# Reading a minibinder's interface with a CutA homolog

The target is a CutA homolog from a protostome animal.

Target sequence: MADSTHWKFGLLMPIALSVTRRFLSTMASSSTYVAGTHSMAFVTAPSQEVAKKIAGGLVKNKLAACVNIIPNIVSVYEWKEEINEDPEVLMMIKTRTTRLEELTKFVKENHPYDVCEVISAPIAQGNKPYLDWISEIVPEKQ

The binder is a 77-residue helical miniprotein.

Starting binder: QDDEDFSPNFRRIMAKQRPVVEMLAASGRPVSTRLFTRHGEMYAERRGLPFDEAEFAREARRFVAAVRERARAEQQQ

Structure prediction before any mutation:
């Protein structure tokens, strides 16, 4: 005995909406990178040893996929009407944008300065294998 | 080395920087007392604490020397 509920007008309405939803879902589930899914963050450290310690902790805690440590930078700024030139180290950190708050907290807790420099910018684009690797290494918030 | 060898104001201003300074000094790595003194001054200014740059820098050098001496003694046991 055939079930007449499969022939109701209401059933056809959900089918039409389901097809529209599947099309939008398929477009959303393509491996197209959405700009800003990942971010690069920048942190200044007083020495390479400090940078390595912080970077190692970020990677171990899966708060960063990679940290590039750039030695021999000079930080130029004004303090009490004098221009200062401090030799420092720069950390460039690649991670998920959604983990930036936790990353910032970790850096603040492990940085020797009262007000440490942690700023970031969204990654607009990149090659797919590398962007996928960042997602693999740095999970979404648990 | 006992923390009482250093002024209470130095200990307060240096508190956040201390673990990093100890790590660098104990490992024989260079320590920029100028840079840590500058950030100590910034800390003190934000909190209205007294700060004499020359006195602070002198205590910072003594602190680094004390950490290095302690680390050498422990390595020779």
């Amino acid at each position: 005995m055939a079930d007449s509920t499969h022939w109701k007008f209401g059933l056809l309405m959900p089918i039409a909406l389901s097809v529209t939803r599947r099309f939008l879902s398929t477009m959303a589930s393509s491996s197209t990178y959405v700009a800003g899914t990942h971010s690069m963050a920048f942190v200044t450290a007083p020495s390479q040893e400090v940078a390595k310690k912080i970077a190692g902790g970020l990677v171990k805690n899966k708060l960063a996929a990679c940290v590039n440590i750039i030695p021999n930078i000079v930080s130029v700024y004004e303090w009490k009407e004098e221009i200062n030139e401090d030799p420092e180290v720069l950390m460039m950190i690649k991670t998920r944008t959604t983990r930036l708050e936790e990353l910032t907290k970790f850096v603040k807790e492990n940085h020797p300065y009262d007000v440490c420099e942690v700023i970031s910018a969204p990654i607009a684009q990149g090659n797919k294998p590398y962007l996928d690797w960042i997602s693999e290494i740095v999970p979404e918030k648990q | 080395q006992d923390d009482e060898d250093f002024s209470p104001n130095f200990r307060r201003i240096m508190a956040k920087q201390r673990p990093v300074v100890e790590m660098l000094a104990a490992s024989g790595r260079p320590v920029s007392t100028r840079l840590f003194t500058r950030h100590g001054e910034m800390y003190a200014e934000r909190r209205g604490l007294p700060f004499d740059e020359a006195e602070f820098a002198r205590e910072a050098r003594r602190f680094v020397a004390a950490v290095r001496e302690r680390a050498r003694a422990e390595q020779q046991q």

The target's site includes aromatic Y77 and W79, acidic E82, D86, E88 and E117, a loop from H111 to V115, and a patch around P46 and V50. All structures and binding effects here are computed, not measured.

Each design is compared with the parent, the best design so far, and its changes carry forward only if it ranks higher. Changed residues always belong to the binder, and their partners to the target.

## The two contacting helices

Design 1 is R29G+E41I+R46K. Loop residue R29 forms a salt bridge with E49. On helix 2, E41 pairs with K80 and lies against W79, while R46 pairs with D114 and touches V115. How do these changes affect binding?

Prediction: Negatively, most likely. No reliable bound arrangement emerges. Glycine and isoleucine cannot form salt bridges, a plausible cost, though no single change can be blamed.

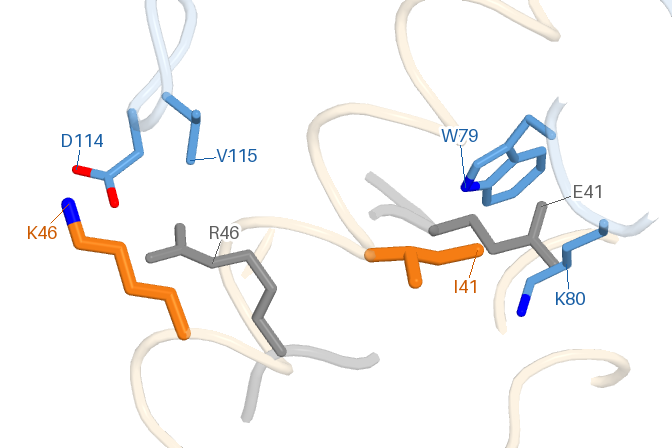
E41I and R46K near W79, K80, D114 and V115, with old side chains gray, new ones orange and target residues blue. Each close-up shows one of several predicted models, with close polar atoms joined by dashes; some don't hold up in repeat predictions, and the text doesn't count them.

Design 2 is Q17R, on helix 1, where Q17 rests against P112. Does the binder hold on any differently?

Prediction: Yes, it loses hold. The model cannot place it with confidence, and the lone proline contact does not explain why.

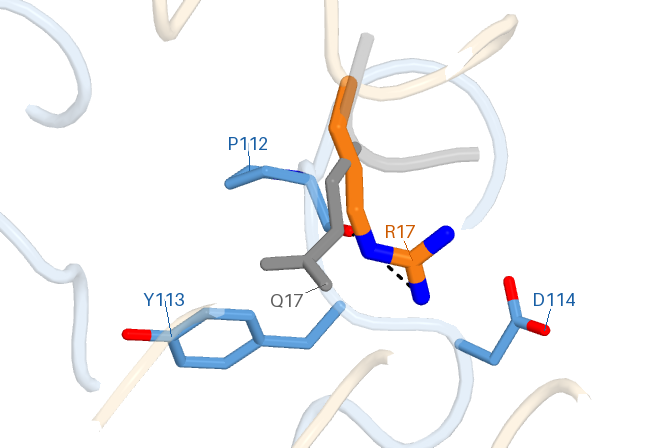
Q17R beside P112, Y113 and D114.

Design 3 is R38F, on helix 2. R38 hydrogen-bonds to Y77 and N84 and leans on W79. Is this likely to hurt the interaction?

Prediction: No, it should help. F38 packs against Y77 and W79, whose rings probably favor an aromatic neighbor. The binder shifts: V20 reaches P46, S32 hydrogen-bonds to D86, Q17 trades P112 for Y113, and K16 leaves Y113. This becomes the parent.

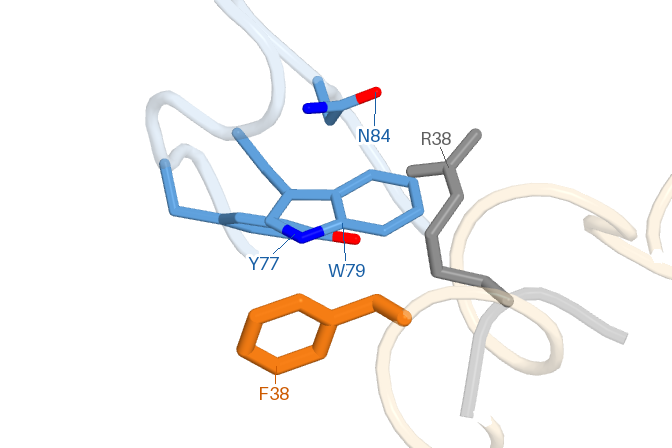
R38F among Y77, W79 and N84.

Design 4 is M23S+M42Q+Y43F. M23 on helix 1 touches E49; on helix 2, M42 touches V115 and Y43 touches D114. What is the impact on binding?

Prediction: Positive, most likely. F43 still meets D114, while S23 only grazes E49, and Q42 only grazes D114 and V115. These lighter contacts do not explain the gain. All three changes carry forward.

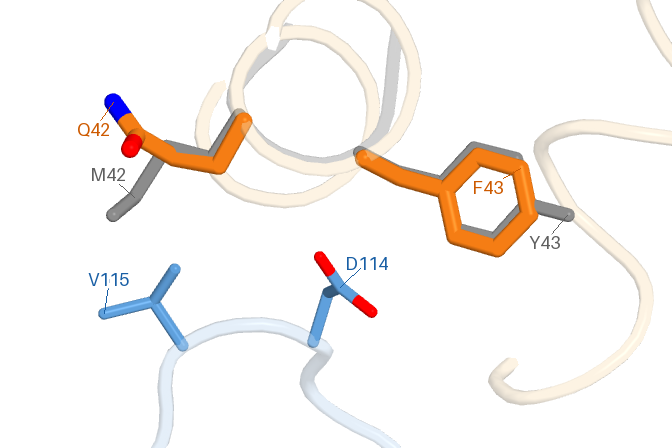
M42Q and Y43F beside D114 and V115.

Design 5 is T33I. T33, early in helix 2, has no consistent target partner. Does the binder's grip change?

Prediction: Yes, it weakens greatly, and no dependable pose is found. Threonine may help stabilize the start of the helix in a way isoleucine cannot, but the contacts offer no explanation.

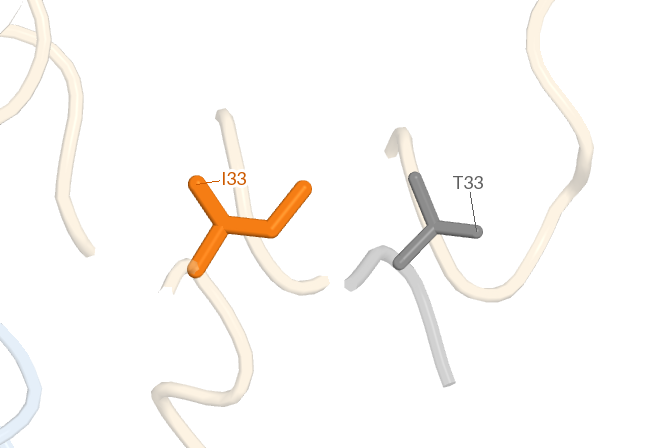
T33I overlaid on the parent's pose, with no target residue close enough to draw.

Design 6 is Q17D. Q17 now only brushes P112 and Y113. Would aspartate harm the interaction?

Prediction: Yes, probably severely. The binder's placement becomes uncertain. Since both charges fare worse here, the sign of the charge alone is unlikely to be the reason.

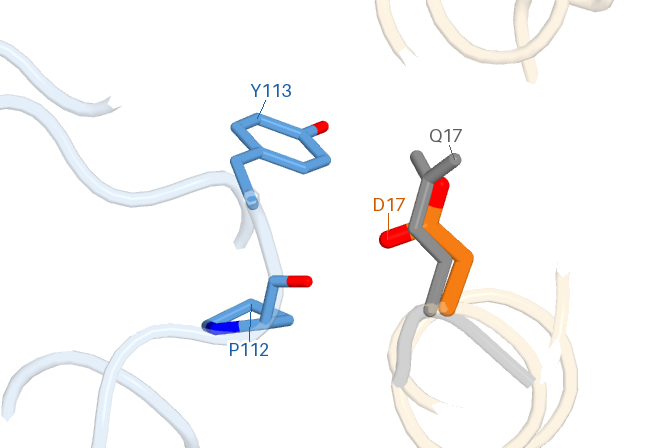
Q17D beside P112 and Y113.

## The acidic patch and W79

Design 7 is P19G+L35K+H39K. P19 on helix 1 makes no lasting target contact. On helix 2, L35 lies against Y77, D86, E88 and Y113, and H39 against Y113. How does binding respond?

Prediction: Positively, most likely. K35 keeps those neighbors and forms salt bridges with E88 and E117. K39 stays on Y113, pairs with E117 and hydrogen-bonds to the V115 backbone. G19 remains out of contact, and R46 leaves V115.

Lysine plausibly suits this patch because its hydrocarbon stem can lie on tyrosine while its charged tip reaches an acid. The changes are not tested separately, and all three are kept.

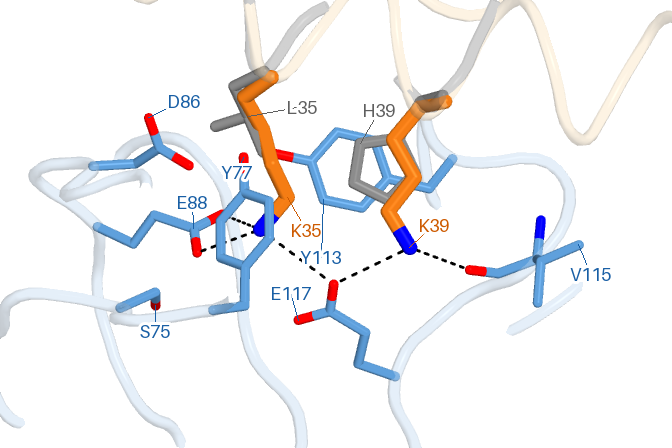
L35K and H39K among Y77, D86, E88, Y113, V115 and E117.

Design 8 is T37A, on helix 2, where T37 touches W79. Does the binder hold the target differently?

Prediction: Yes, it holds on better. A37 still touches W79, and the binder's loop residue F51 now joins it, although S32 loses its hydrogen bond to D86. Small, helix-favoring alanine may let the binder settle around the tryptophan. This becomes the parent.

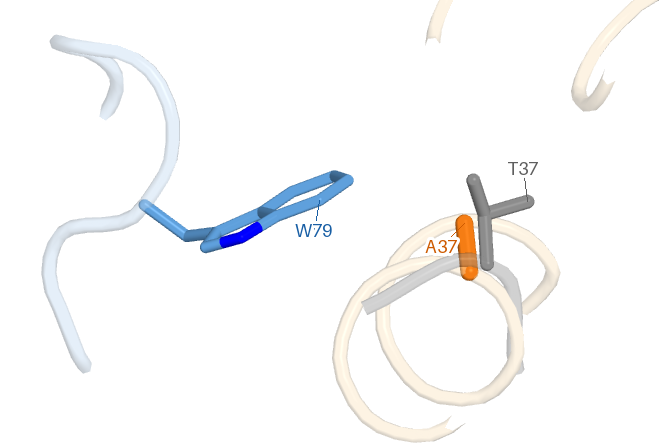
T37A against W79.

## Helix 1 and its neighbors

Design 9 is L24M. L24 on helix 1 sits against S47. Is methionine likely to hurt?

Prediction: Yes, it likely does. M24 keeps that contact, and hydrogen bonds appear from K16 to the H111 backbone and from S32 to D86. The contacts leave the decline unexplained: added hydrogen bonds do not guarantee a better design.

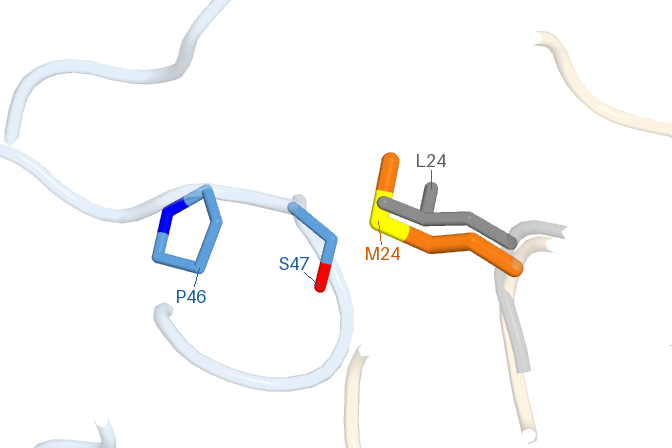
L24M near P46 and S47.

Design 10 is K16V+R34Y+A37Y. K16 on helix 1 touches P112, and A37 touches W79. R34 on helix 2 lies along W79 and N84, hydrogen-bonds to N84 and the W79 backbone, and pairs with E82. What is the effect on binding?

Prediction: Strongly negative, most likely. No convincing complex forms in the model. Losing arginine's salt bridge and crowding W79 with tyrosines are both possible causes.

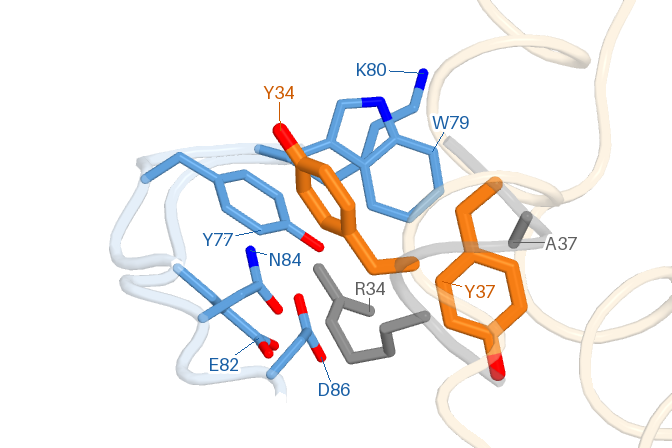
R34Y and A37Y overlaid on the parent's pose, near W79, E82 and N84.

Design 11 is V20A+K39H+F43V. V20 on helix 1 nestles among P46, V50 and P112. K39 engages Y113, V115 and E117, and F43 touches D114. Does the hold change?

Prediction: Yes, it is much weaker. A20 reaches only P112. H39 stays on Y113 but offers E117 just a hydrogen bond, and V43 still touches D114. Elsewhere, the K35–E117 salt bridge, R46's bond to the D114 backbone and F51's contact with W79 disappear. New hydrogen bonds from K16 and S32 apparently cannot offset the thinner packing and lost charge pairs.

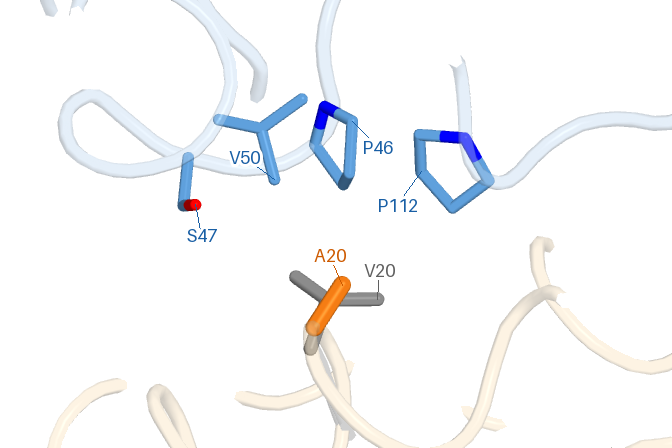
V20A near P46, S47, V50 and P112.

Design 12 is Q17M, again replacing the glutamine that skims P112 and Y113. Might it damage the interaction?

Prediction: Yes, it likely does great damage. M17 packs on Y113, but F51 comes away from W79. With charged and nonpolar replacements all faring worse, glutamine may help set the binder's overall seating, though its contacts do not show how.

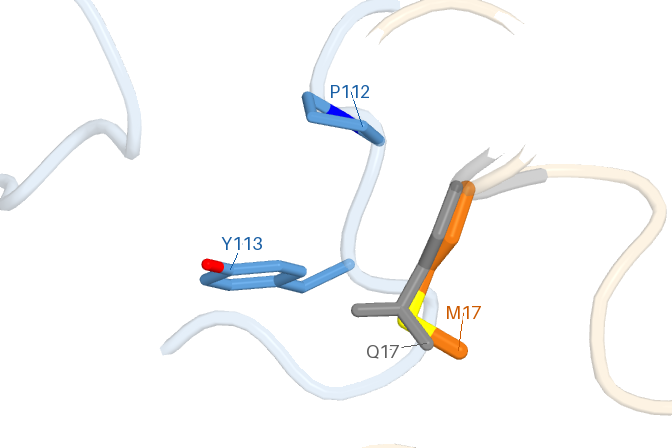
Q17M beside P112 and Y113.

Design 13 is Q17M+E22R+V67A. Q17 lightly touches the same pair, while E22 on helix 1 and V67 on helix 3 have no regular target partners. What happens to binding?

Prediction: It most likely suffers badly, with no trustworthy pose. Q17M is already costly alone, so the roles of the other changes remain unclear.

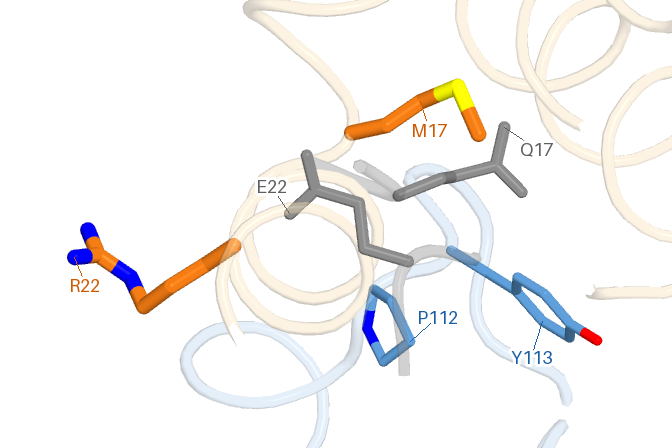
Q17M and E22R overlaid on the parent's pose, with P112 and Y113.

## Helix 2 along the target's strands

Design 14 is R34F, replacing the arginine that engages W79, E82 and N84. Does the binder hold on differently?

Prediction: Yes, it loses hold. F34 touches the same residues, but without hydrogen bonds or a salt bridge. This spot probably wants a positive, hydrogen-bonding tip, which would also fit the result with tyrosine in design 10.

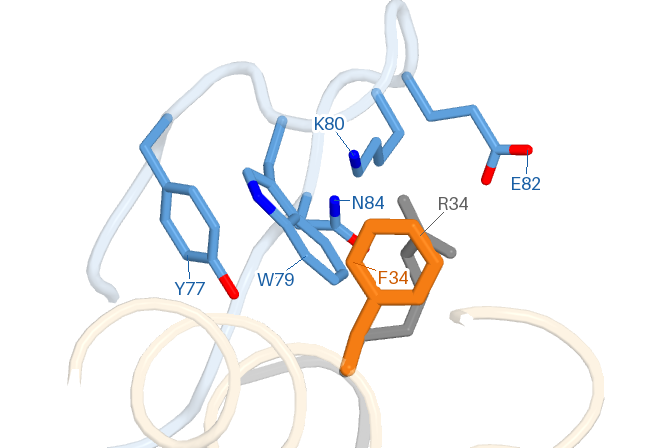
R34F beside W79, E82 and N84.

Design 15 is R29Y+F38M+R47E. R29 pairs with E49, F38 rests on Y77 and W79, and R47 on helix 2 pairs with D114. Is the combination likely to hurt?

Prediction: Yes, probably a great deal. M38 retains both aromatic partners, but Y29 and E47 make no stable contact, and R46 loses its bond to the D114 backbone. K16 and S32 gain hydrogen bonds. The lost salt bridges and possible repulsion between E47 and D114 may contribute, as may the missing ring.

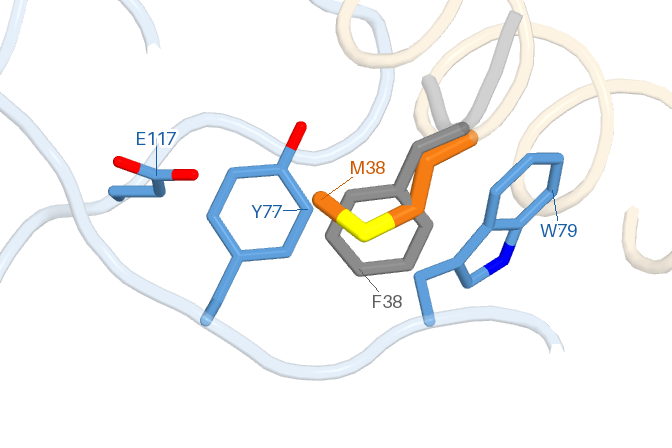
F38M near Y77, W79 and E117.

Design 16 is F38L, changing only the residue that lies on Y77 and W79. What is its impact?

Prediction: Very negative, most likely. The model finds no secure placement. Being hydrophobic seems insufficient here, perhaps because branched leucine lacks phenylalanine's broad, flat face.

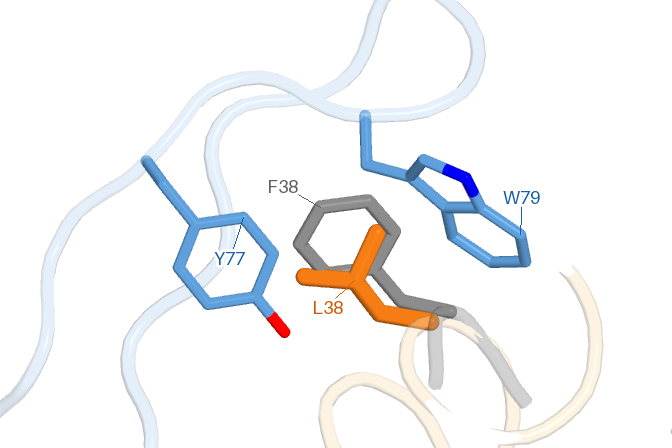
F38L overlaid on the parent's pose, beside Y77 and W79.

Design 17 is F38R, returning the starting residue to that same aromatic contact. Does the grip differ?

Prediction: Yes, it is far weaker. Arginine allows a bound pose in the starting binder but gives no clear one in this background. Together with leucine and methionine, this suggests a preference for an aromatic ring.

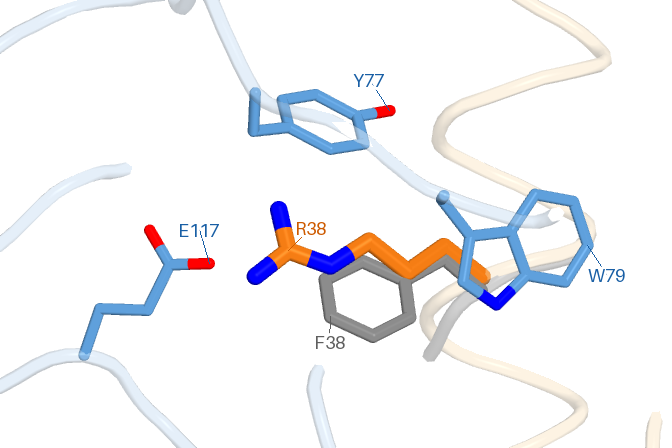
F38R overlaid on the parent's pose, near Y77, W79 and E117.

Design 18 is K35H+K39V+F51I. The lysines lie on Y113 and between them pair with E88 and E117, while F51 touches W79. Would these changes harm the interaction?

Prediction: Yes, very likely by a wide margin. The bound arrangement is left unresolved. Removing both positive charges from the acidic patch is a plausible cause, though F51I may contribute.

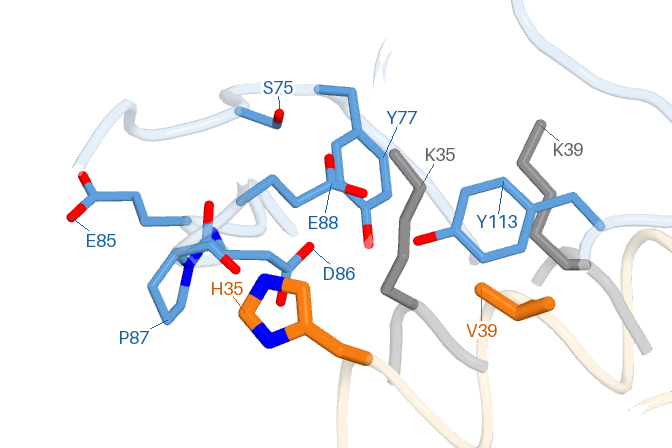
K35H and K39V overlaid on the parent's pose, near Y77, D86, E88 and Y113.

## What the target wants

The best binder is design 8, carrying P19G+M23S+L35K+T37A+R38F+H39K+M42Q+Y43F. Its modelled interface is confident, and it is predicted to bind far better than the starting design.

Final binder: QDDEDFSPNFRRIMAKQRGVVESLAASGRPVSTRKFAFKGEQFAERRGLPFDEAEFAREARRFVAAVRERARAEQQQ

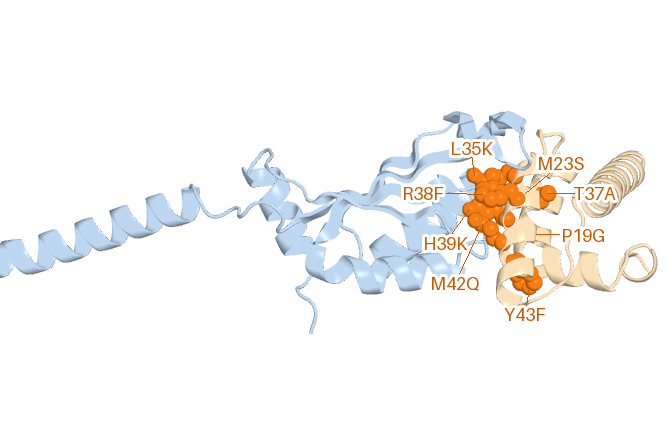
The final complex, with the target pale blue, the binder pale orange and side chains that differ from the start as orange spheres.

The predictions favor an interface carried mainly by helix 2. The target's Y77 and W79 suit an aromatic ring at binder position 38, with a small residue at 37 and F51 alongside. The target's acids suit long, positive side chains: R34 for E82, K35 and K39 for E88 and E117, R46 and R47 for D114, and R29 for E49. Of these, only R34 is tested alone. On helix 1, V20 supplies nonpolar packing against P46, V50 and P112, a role also tested only in combination.

The predictions argue against giving up the ring at 38, trading salt bridges for bulk, or stripping positive charge from the face that meets the target. They also favor keeping the binder's Q17, L24 and T33, whose replacements fare worse even though these residues touch the target little or not at all.